Tuning a minibinder against a Halomonas integron gene cassette protein

The chemical problem at this site is that greasy and polar groups sit side by side. The target, an integron gene cassette protein from Halomonas, presents a strand rich in aromatic residues, a helix bearing histidines and a loop containing glutamates. A binder has to cover the nonpolar surface while making up for any water it strips from charges and backbone groups.

Target sequence: MPRLVKTTMEIGLQAQRDILFLTFKNERHDDDILGTHWEDHQGRQHVVEWLEANEIPWEPCVHAAPGKAPCCYQGSIYLAVAPDEDSPTYQKVLSFLEDETGECRFPSVDFWLYPFHLIEQHAGQC

Starting minibinder, 82 residues: HHNVGGRSVRIEIEPLPGDRYRVVIQVDRRRVEFEIEESVLRRLLRDPRAFRTYLYYEGLAVSLRVAEFIVRYLRRYLEYHR

Modelled complex:
Amino acid sequence: MPRLVKTTMEIGLQAQRDILFLTFKNERHDDDILGTHWEDHQGRQHVVEWLEANEIPWEPCVHAAPGKAPCCYQGSIYLAVAPDEDSPTYQKVLSFLEDETGECRFPSVDFWLYPFHLIEQHAGQC
Amino acid sequence: HHNVGGRSVRIEIEPLPGDRYRVVIQVDRRRVEFEIEESVLRRLLRDPRAFRTYLYYEGLAVSLRVAEFIVRYLRRYLEYHR
Repeated sequence: MPRLVKTTMEIGLQAQRDILFLTFKNERHDDDILGTHWEDHQGRQHVVEWLEANEIPWEPCVHAAPGKAPCCYQGSIYLAVAPDEDSPTYQKVLSFLEDETGECRFPSVDFWLYPFHLIEQHAGQC
Repeated sequence: HHNVGGRSVRIEIEPLPGDRYRVVIQVDRRRVEFEIEESVLRRLLRDPRAFRTYLYYEGLAVSLRVAEFIVRYLRRYLEYHR
């Protein structure tokens, strides 16, 4: 799709806070090596279904290393939840995504926190 | 040298002029080295998830468990050294 999807930096600058986002890895490494299009990614589908069922707002996002142009959309999603330890919504998201050791429960899913001071620093480099 | 969740973790930190530090982190065979102002480092060390993201952009992907260990180590260092 075209560049209608915001980057994690744009989202963080607009929200003026630390932000949470998810990235999705290939689910298979067998003979189907064309990779999984993000619309067919089972882990992503499961997470989105859970988010919808629990009324957790989310939107597509793109992330890139500082100074690098974002690639085409790969299925990453921004979780529109403030990462506040006292927030029941945030705690519910953590419980769904992470086990008691802090590892993500879904092997094809990575869960990230992008702190606002890094967002500011990285935006200044661009 | 430490063993964290089956990973070999080594951390070196050295003060630099101007309230800066040189930090080397090695996890198994992968290594990152960076220089960072103390104020920025202290801010990152408040939340292991933030520190994990910083390491990722520096070129070292680690689990949250490993990031938590490194954060505790660096917090103790900063508490007792300058």

Every structure and outcome here is predicted, and none comes from measurement.

In the starting model, the binder's second helix lies along the target strand around Trp112 and Leu113. Its first helix meets target His117 and Leu118, and its third begins beside the target loop carrying Gly102 and Glu103. Each trial is made from, and compared with, the best design so far, called the template.

1. Arg43Thr with Ser63Arg gives a poorer predicted binder. In the template, Arg43 in the first helix rests against target His117, while Ser63, in a binder loop, hydrogen bonds to target Glu103. An arginine near that glutamate might seem a natural match, but the variant cannot be placed reliably on the target, so there is no evidence that they pair. Either mutation could be responsible.

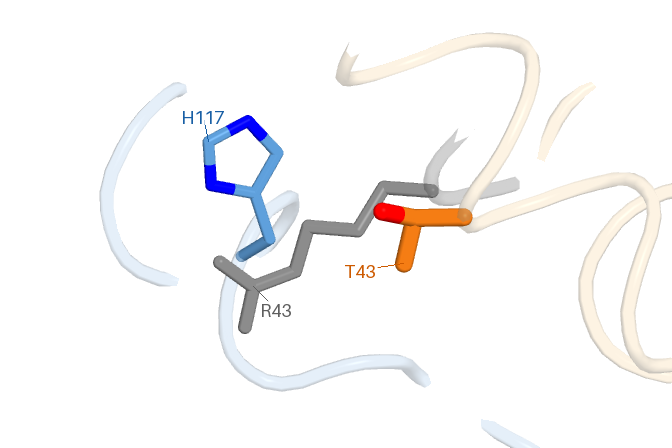
Arg43Thr beside target His117, with the old side chain in gray, the new one in orange and the target in blue. These views use one predicted model apiece and draw its polar contacts as dashes; the text counts only contacts that most of the models share.

2. With Thr53Ala, computed binding goes down. Thr53, in the second helix, hydrogen bonds to the backbone of target Leu113 and nestles against Leu113, Tyr114 and Pro115. Alanine has neither the hydroxyl nor the branched shape, so it probably gives up both polar and nonpolar contact, although the variant's own geometry is uncertain.

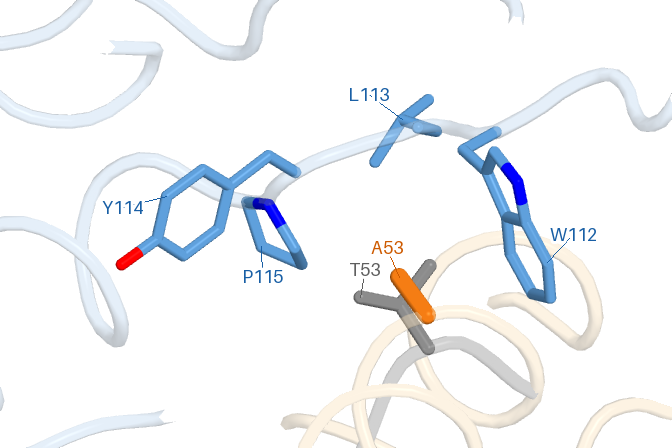
Thr53Ala with target Trp112, Leu113, Tyr114 and Pro115.

3. The pair Arg43Leu and Tyr57Leu is disfavored by the calculation. Binder Arg43 normally meets target His117, and Tyr57 reaches from the second helix to target Ala65, Pro66, Tyr114 and His122. Leucine may be too short to span those residues as a flat ring does. With both positions changed and no dependable model of the complex, that remains an inference.

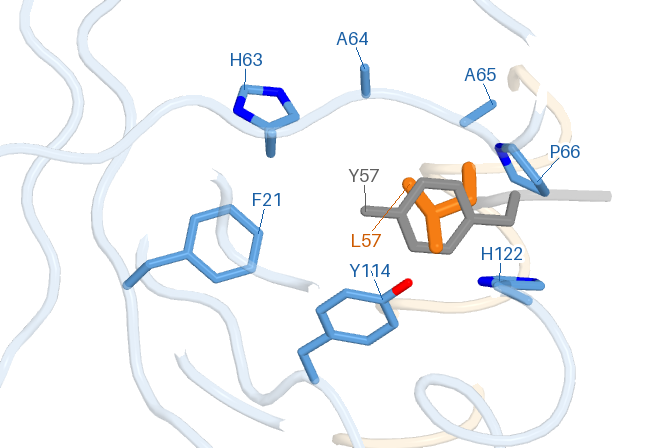
Tyr57Leu among target residues including Ala65, Pro66, Tyr114 and His122.

4. Thr53Ser makes a poorer predicted binder. Serine keeps a hydroxyl that could bond to the target's Leu113 backbone, but it lacks threonine's methyl group. Where it would sit is unresolved. Taken with the alanine result, this suggests that a hydroxyl alone is insufficient, and that the methyl helps fill the space or orient the hydrogen bond.

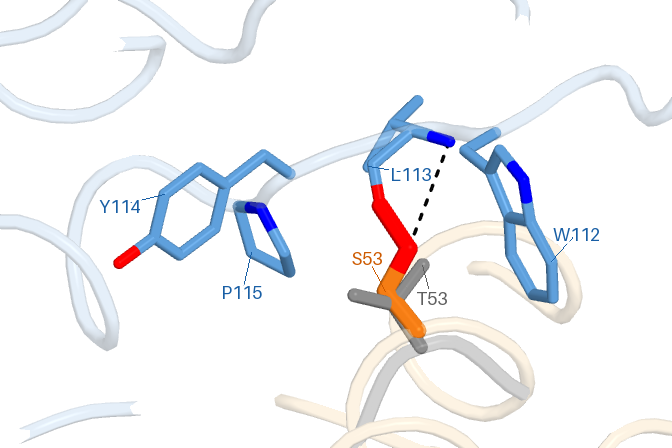
Thr53Ser beside the target stretch from Trp112 to Pro115.

5. With Glu68Arg, computed binding goes up. Glu68, in the third helix, has no lasting contact with the target, whereas arginine hydrogen bonds to the backbone of target Thr101. Arginine is longer and can donate to a carbonyl oxygen, which a charged glutamate cannot. Its positive charge plausibly suits this acidic loop as well. Arg68 joins the template.

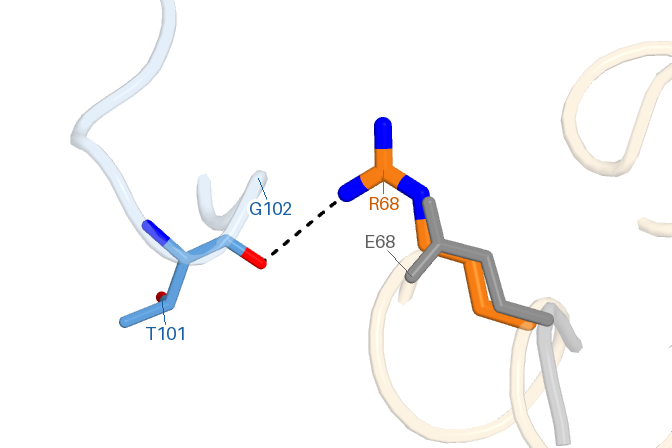
Glu68Arg with target Thr101 and Gly102.

6. Arg49Asp with Tyr56Glu is strongly disfavored by the calculation. Both positions are in the second helix, where Arg49 forms a salt bridge with target Glu98 and Tyr56 leans on target Trp112. No trustworthy arrangement emerges for the variant. The likely costs are an acid facing another acid and a charge replacing an aromatic contact, though their shares cannot be separated.

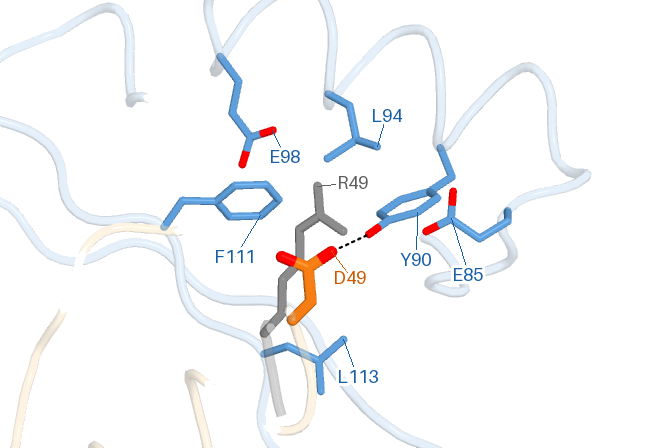
Arg49Asp and its target surroundings, including Tyr90, Glu98, Phe111 and Leu113.

7. Val40Phe yields a better predicted binder. Valine at this first-helix position makes no consistent contact, but phenylalanine reaches His117, Leu118 and Gln121 on the target helix. The larger ring appears to cover surface that valine leaves open, without bringing a polar group that needs a partner. Phe40 is carried forward alongside Arg68.

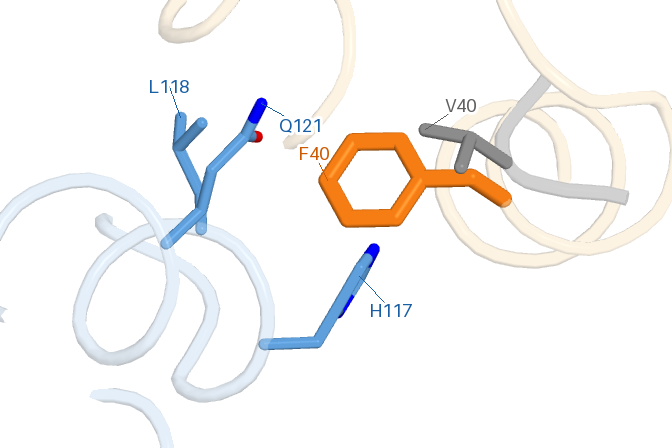
Val40Phe with target His117, Leu118 and Gln121.

8. Arg43His sends computed binding sharply down. The histidine stays against target His117 and even adds a hydrogen bond to it, but other contacts shift. Binder Phe40 loses target Gln121, binder Leu44 trades His117 for Pro115, and binder Leu64 leaves Gly102. One reading is that accommodating the ring disturbs the wider interface by more than the new bond repays.

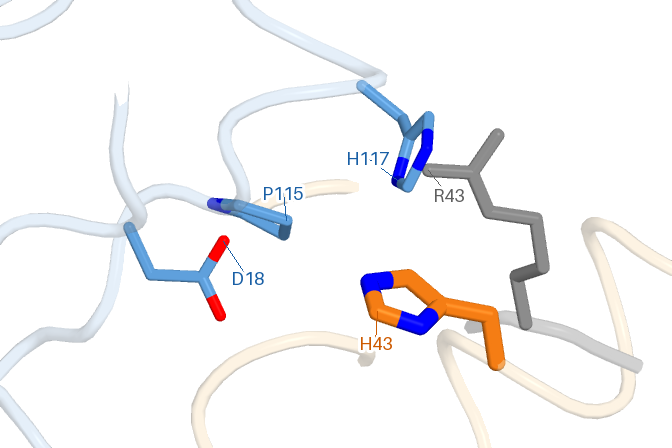
Arg43His near target Asp18, Pro115 and His117.

9. Combining Asp47Ile and Arg52Glu produces a much poorer predicted binder. Asp47, in a binder loop, only grazes target Leu113. Arg52, in the second helix, is far more involved: it forms a salt bridge with target Asp110, bonds to the Phe111 backbone and lies against Trp112. Reversing its charge next to Asp110 is the likelier cause, but the mutations come together and the variant has no well-defined placement.

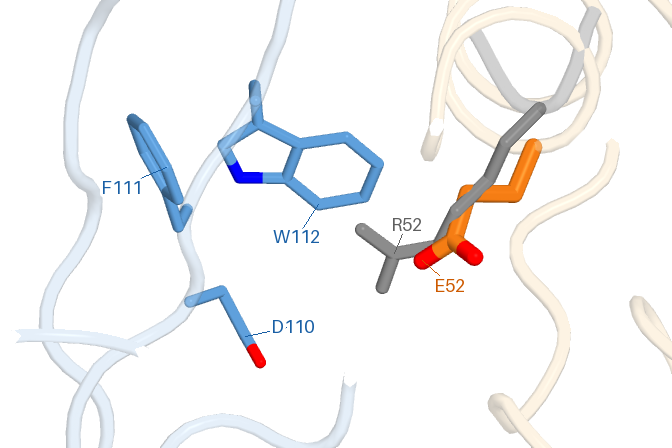
Arg52Glu with target Asp110, Phe111 and Trp112.

10. Arg43Asn leaves computed binding about the same. Asparagine sits against target His117 as arginine does, so neither positive charge nor great length seems necessary here. This suggests that the histidine penalty comes from something particular to histidine, more than from losing arginine. The template keeps Arg43.

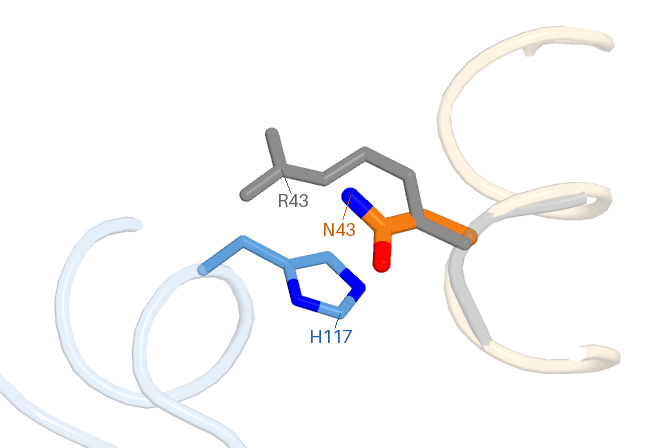
Arg43Asn next to target His117.

11. Tyr57Phe is neither favored nor disfavored by the calculation. The ring still meets target Ala65, Tyr114 and His122, although contact with Pro66 drops away. The hydroxyl therefore looks dispensable, with the aromatic ring probably doing most of the work. Tyr57 stays in the template.

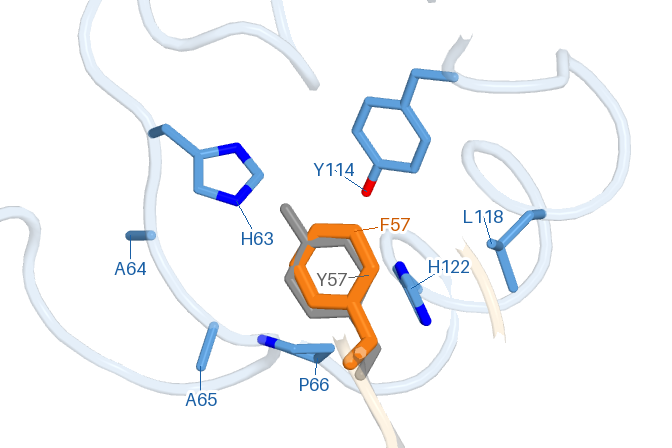
Tyr57Phe amid target residues including Ala65, Pro66, Tyr114 and His122.

12. When Arg52Asn is paired with Arg65Trp, computed binding goes down. Asn52 still touches target Trp112 but loses the Asp110 salt bridge and the bond to the Phe111 backbone. In the third helix, Trp65 retains a main-chain hydrogen bond to target Glu103 and also rests against that residue. Elsewhere, binder Arg49 gains contact with target Tyr90 and Phe111, and binder Arg68 bonds to the Gly102 backbone, while binder Thr53 and Leu64 lose Pro115 and Gly102, respectively. The losses at position 52 may outweigh the gains, though neither mutation is tested alone.

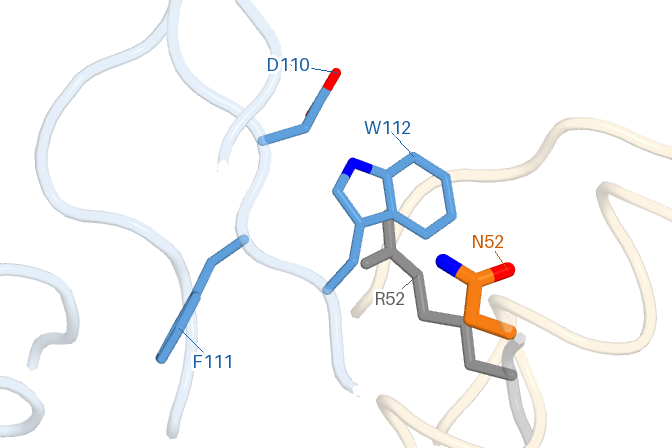
Arg52Asn beside target Asp110, Phe111 and Trp112.

13. Ala50Leu together with Arg52Lys is heavily disfavored by the calculation. Ala50, in the second helix, sits against target Pro115, where leucine may be too bulky. Lysine preserves the charge at position 52, but lacks the flat, branched group that lets arginine engage target Asp110 and the Phe111 backbone together. The modelled complex is too uncertain to distinguish these explanations.

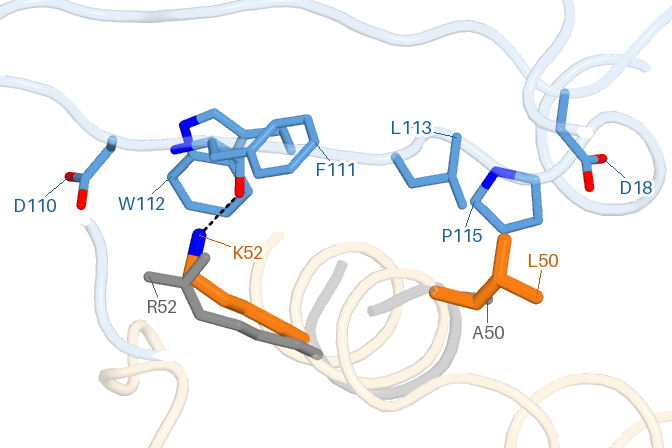
Arg52Lys and Ala50Leu with target residues including Asp110, Phe111, Trp112 and Pro115.

14. Phe40His plus Thr53Trp makes a far poorer predicted binder. His40 only brushes target His117, giving up phenylalanine's hold on Leu118 and Gln121. Trp53 still bonds to the target's Leu113 backbone and touches Tyr114, but leaves Pro115 for Phe21, His63 and Trp112. Binder Tyr57 loses target Ala65 and Tyr114, and binder Leu64 loses Gly102, despite gains elsewhere that include a salt bridge from binder Arg68 to target Glu98. Crowding by tryptophan and a more polar ring at position 40 could both contribute.

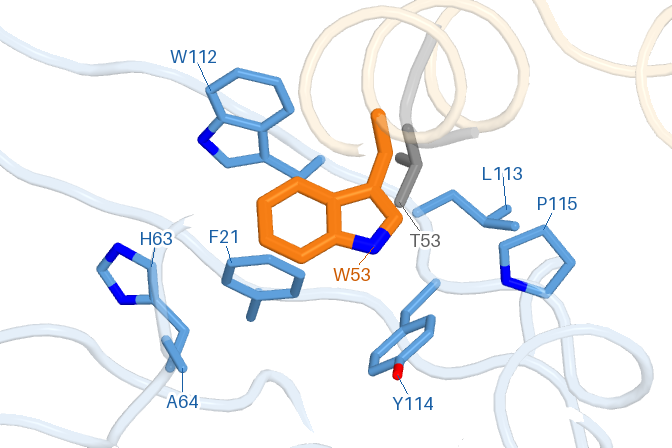
Thr53Trp among target residues including Phe21, His63, Trp112 and Tyr114.

15. Computed binding goes down with Leu44Ala. Leucine in the first helix lies against target His117, which alanine scarcely reaches. Binder Phe40, one helical turn away, also loses contact with target Leu118. The leucine thus seems both to cover target surface and to help position the neighboring ring.

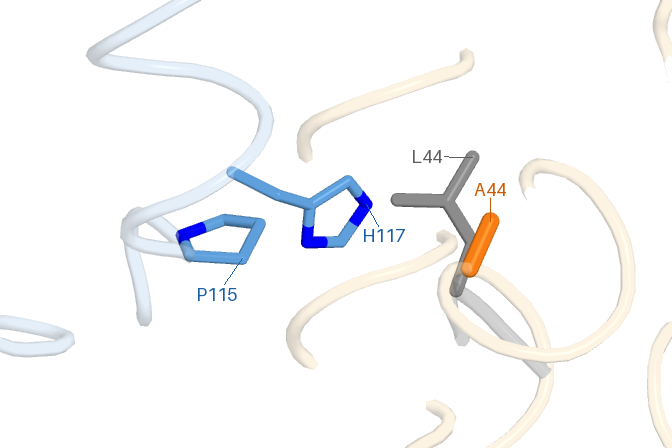
Leu44Ala with target Pro115 and His117.

16. Asp47Asn with Arg65Asn is favored by the calculation. Binder position 47 makes only glancing contact with target Leu113 before and after. Position 65 keeps its hydrogen bond to target Glu103, which comes from the binder's main chain. These unchanged contacts do not explain the gain, and neither mutation can take sole credit. Both enter the template.

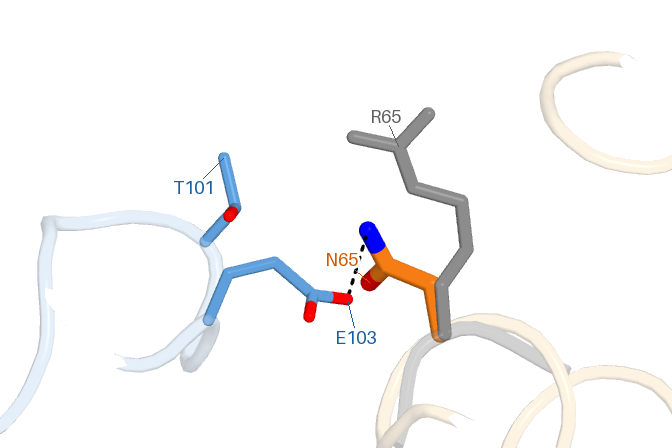
Arg65Asn near target Thr101 and Glu103.

The best design of the series carries Val40Phe, Asp47Asn, Arg65Asn and Glu68Arg. It is a much better predicted binder than the start, and its interface is modelled with confidence.

Final sequence: HHNVGGRSVRIEIEPLPGDRYRVVIQVDRRRVEFEIEESFLRRLLRNPRAFRTYLYYEGLAVSLNVARFIVRYLRRYLEYHR

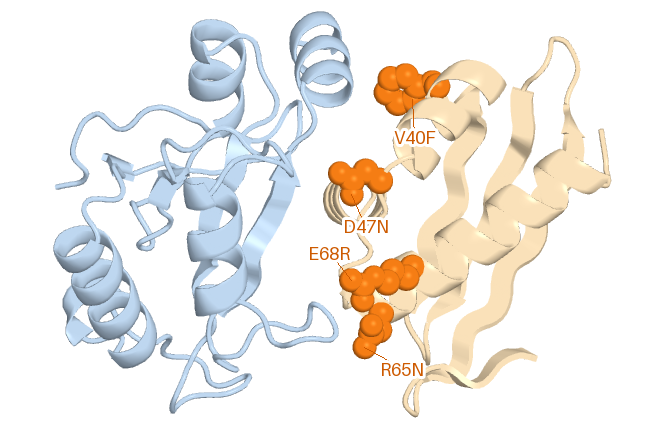
The whole final complex, with the target in pale blue, the binder in pale orange and the side chains that differ from the start as orange spheres.

For this target, the predictions favor a second helix that closely matches the target strand and its surroundings. That means threonine at binder position 53, bonding to the target's Leu113 backbone, and an aromatic ring at 57, where tyrosine and phenylalanine do about equally well. The favored designs also keep binder Arg49 and Arg52 opposite target Glu98 and Asp110, a small Ala50 against target Pro115, and Tyr56 against target Trp112, although the evidence for those positions comes from paired mutations.

On the flanks, the calculation prefers substantial hydrophobic side chains facing the target helix, namely binder Phe40 and Leu44, and arginine at 68 reaching the backbone of the acidic loop. Position 43 accepts arginine or asparagine, and asparagines at 47 and 65 are favored as a pair.

The predictions argue against shrinking binder Thr53 or Leu44 and against histidine at 43. Less certainly, they also disfavor acids at 49, 52 and 56 and extra bulk at 50 or 53. An added hydrogen bond or a larger side chain deserves caution whenever the modelled interface loses contacts elsewhere.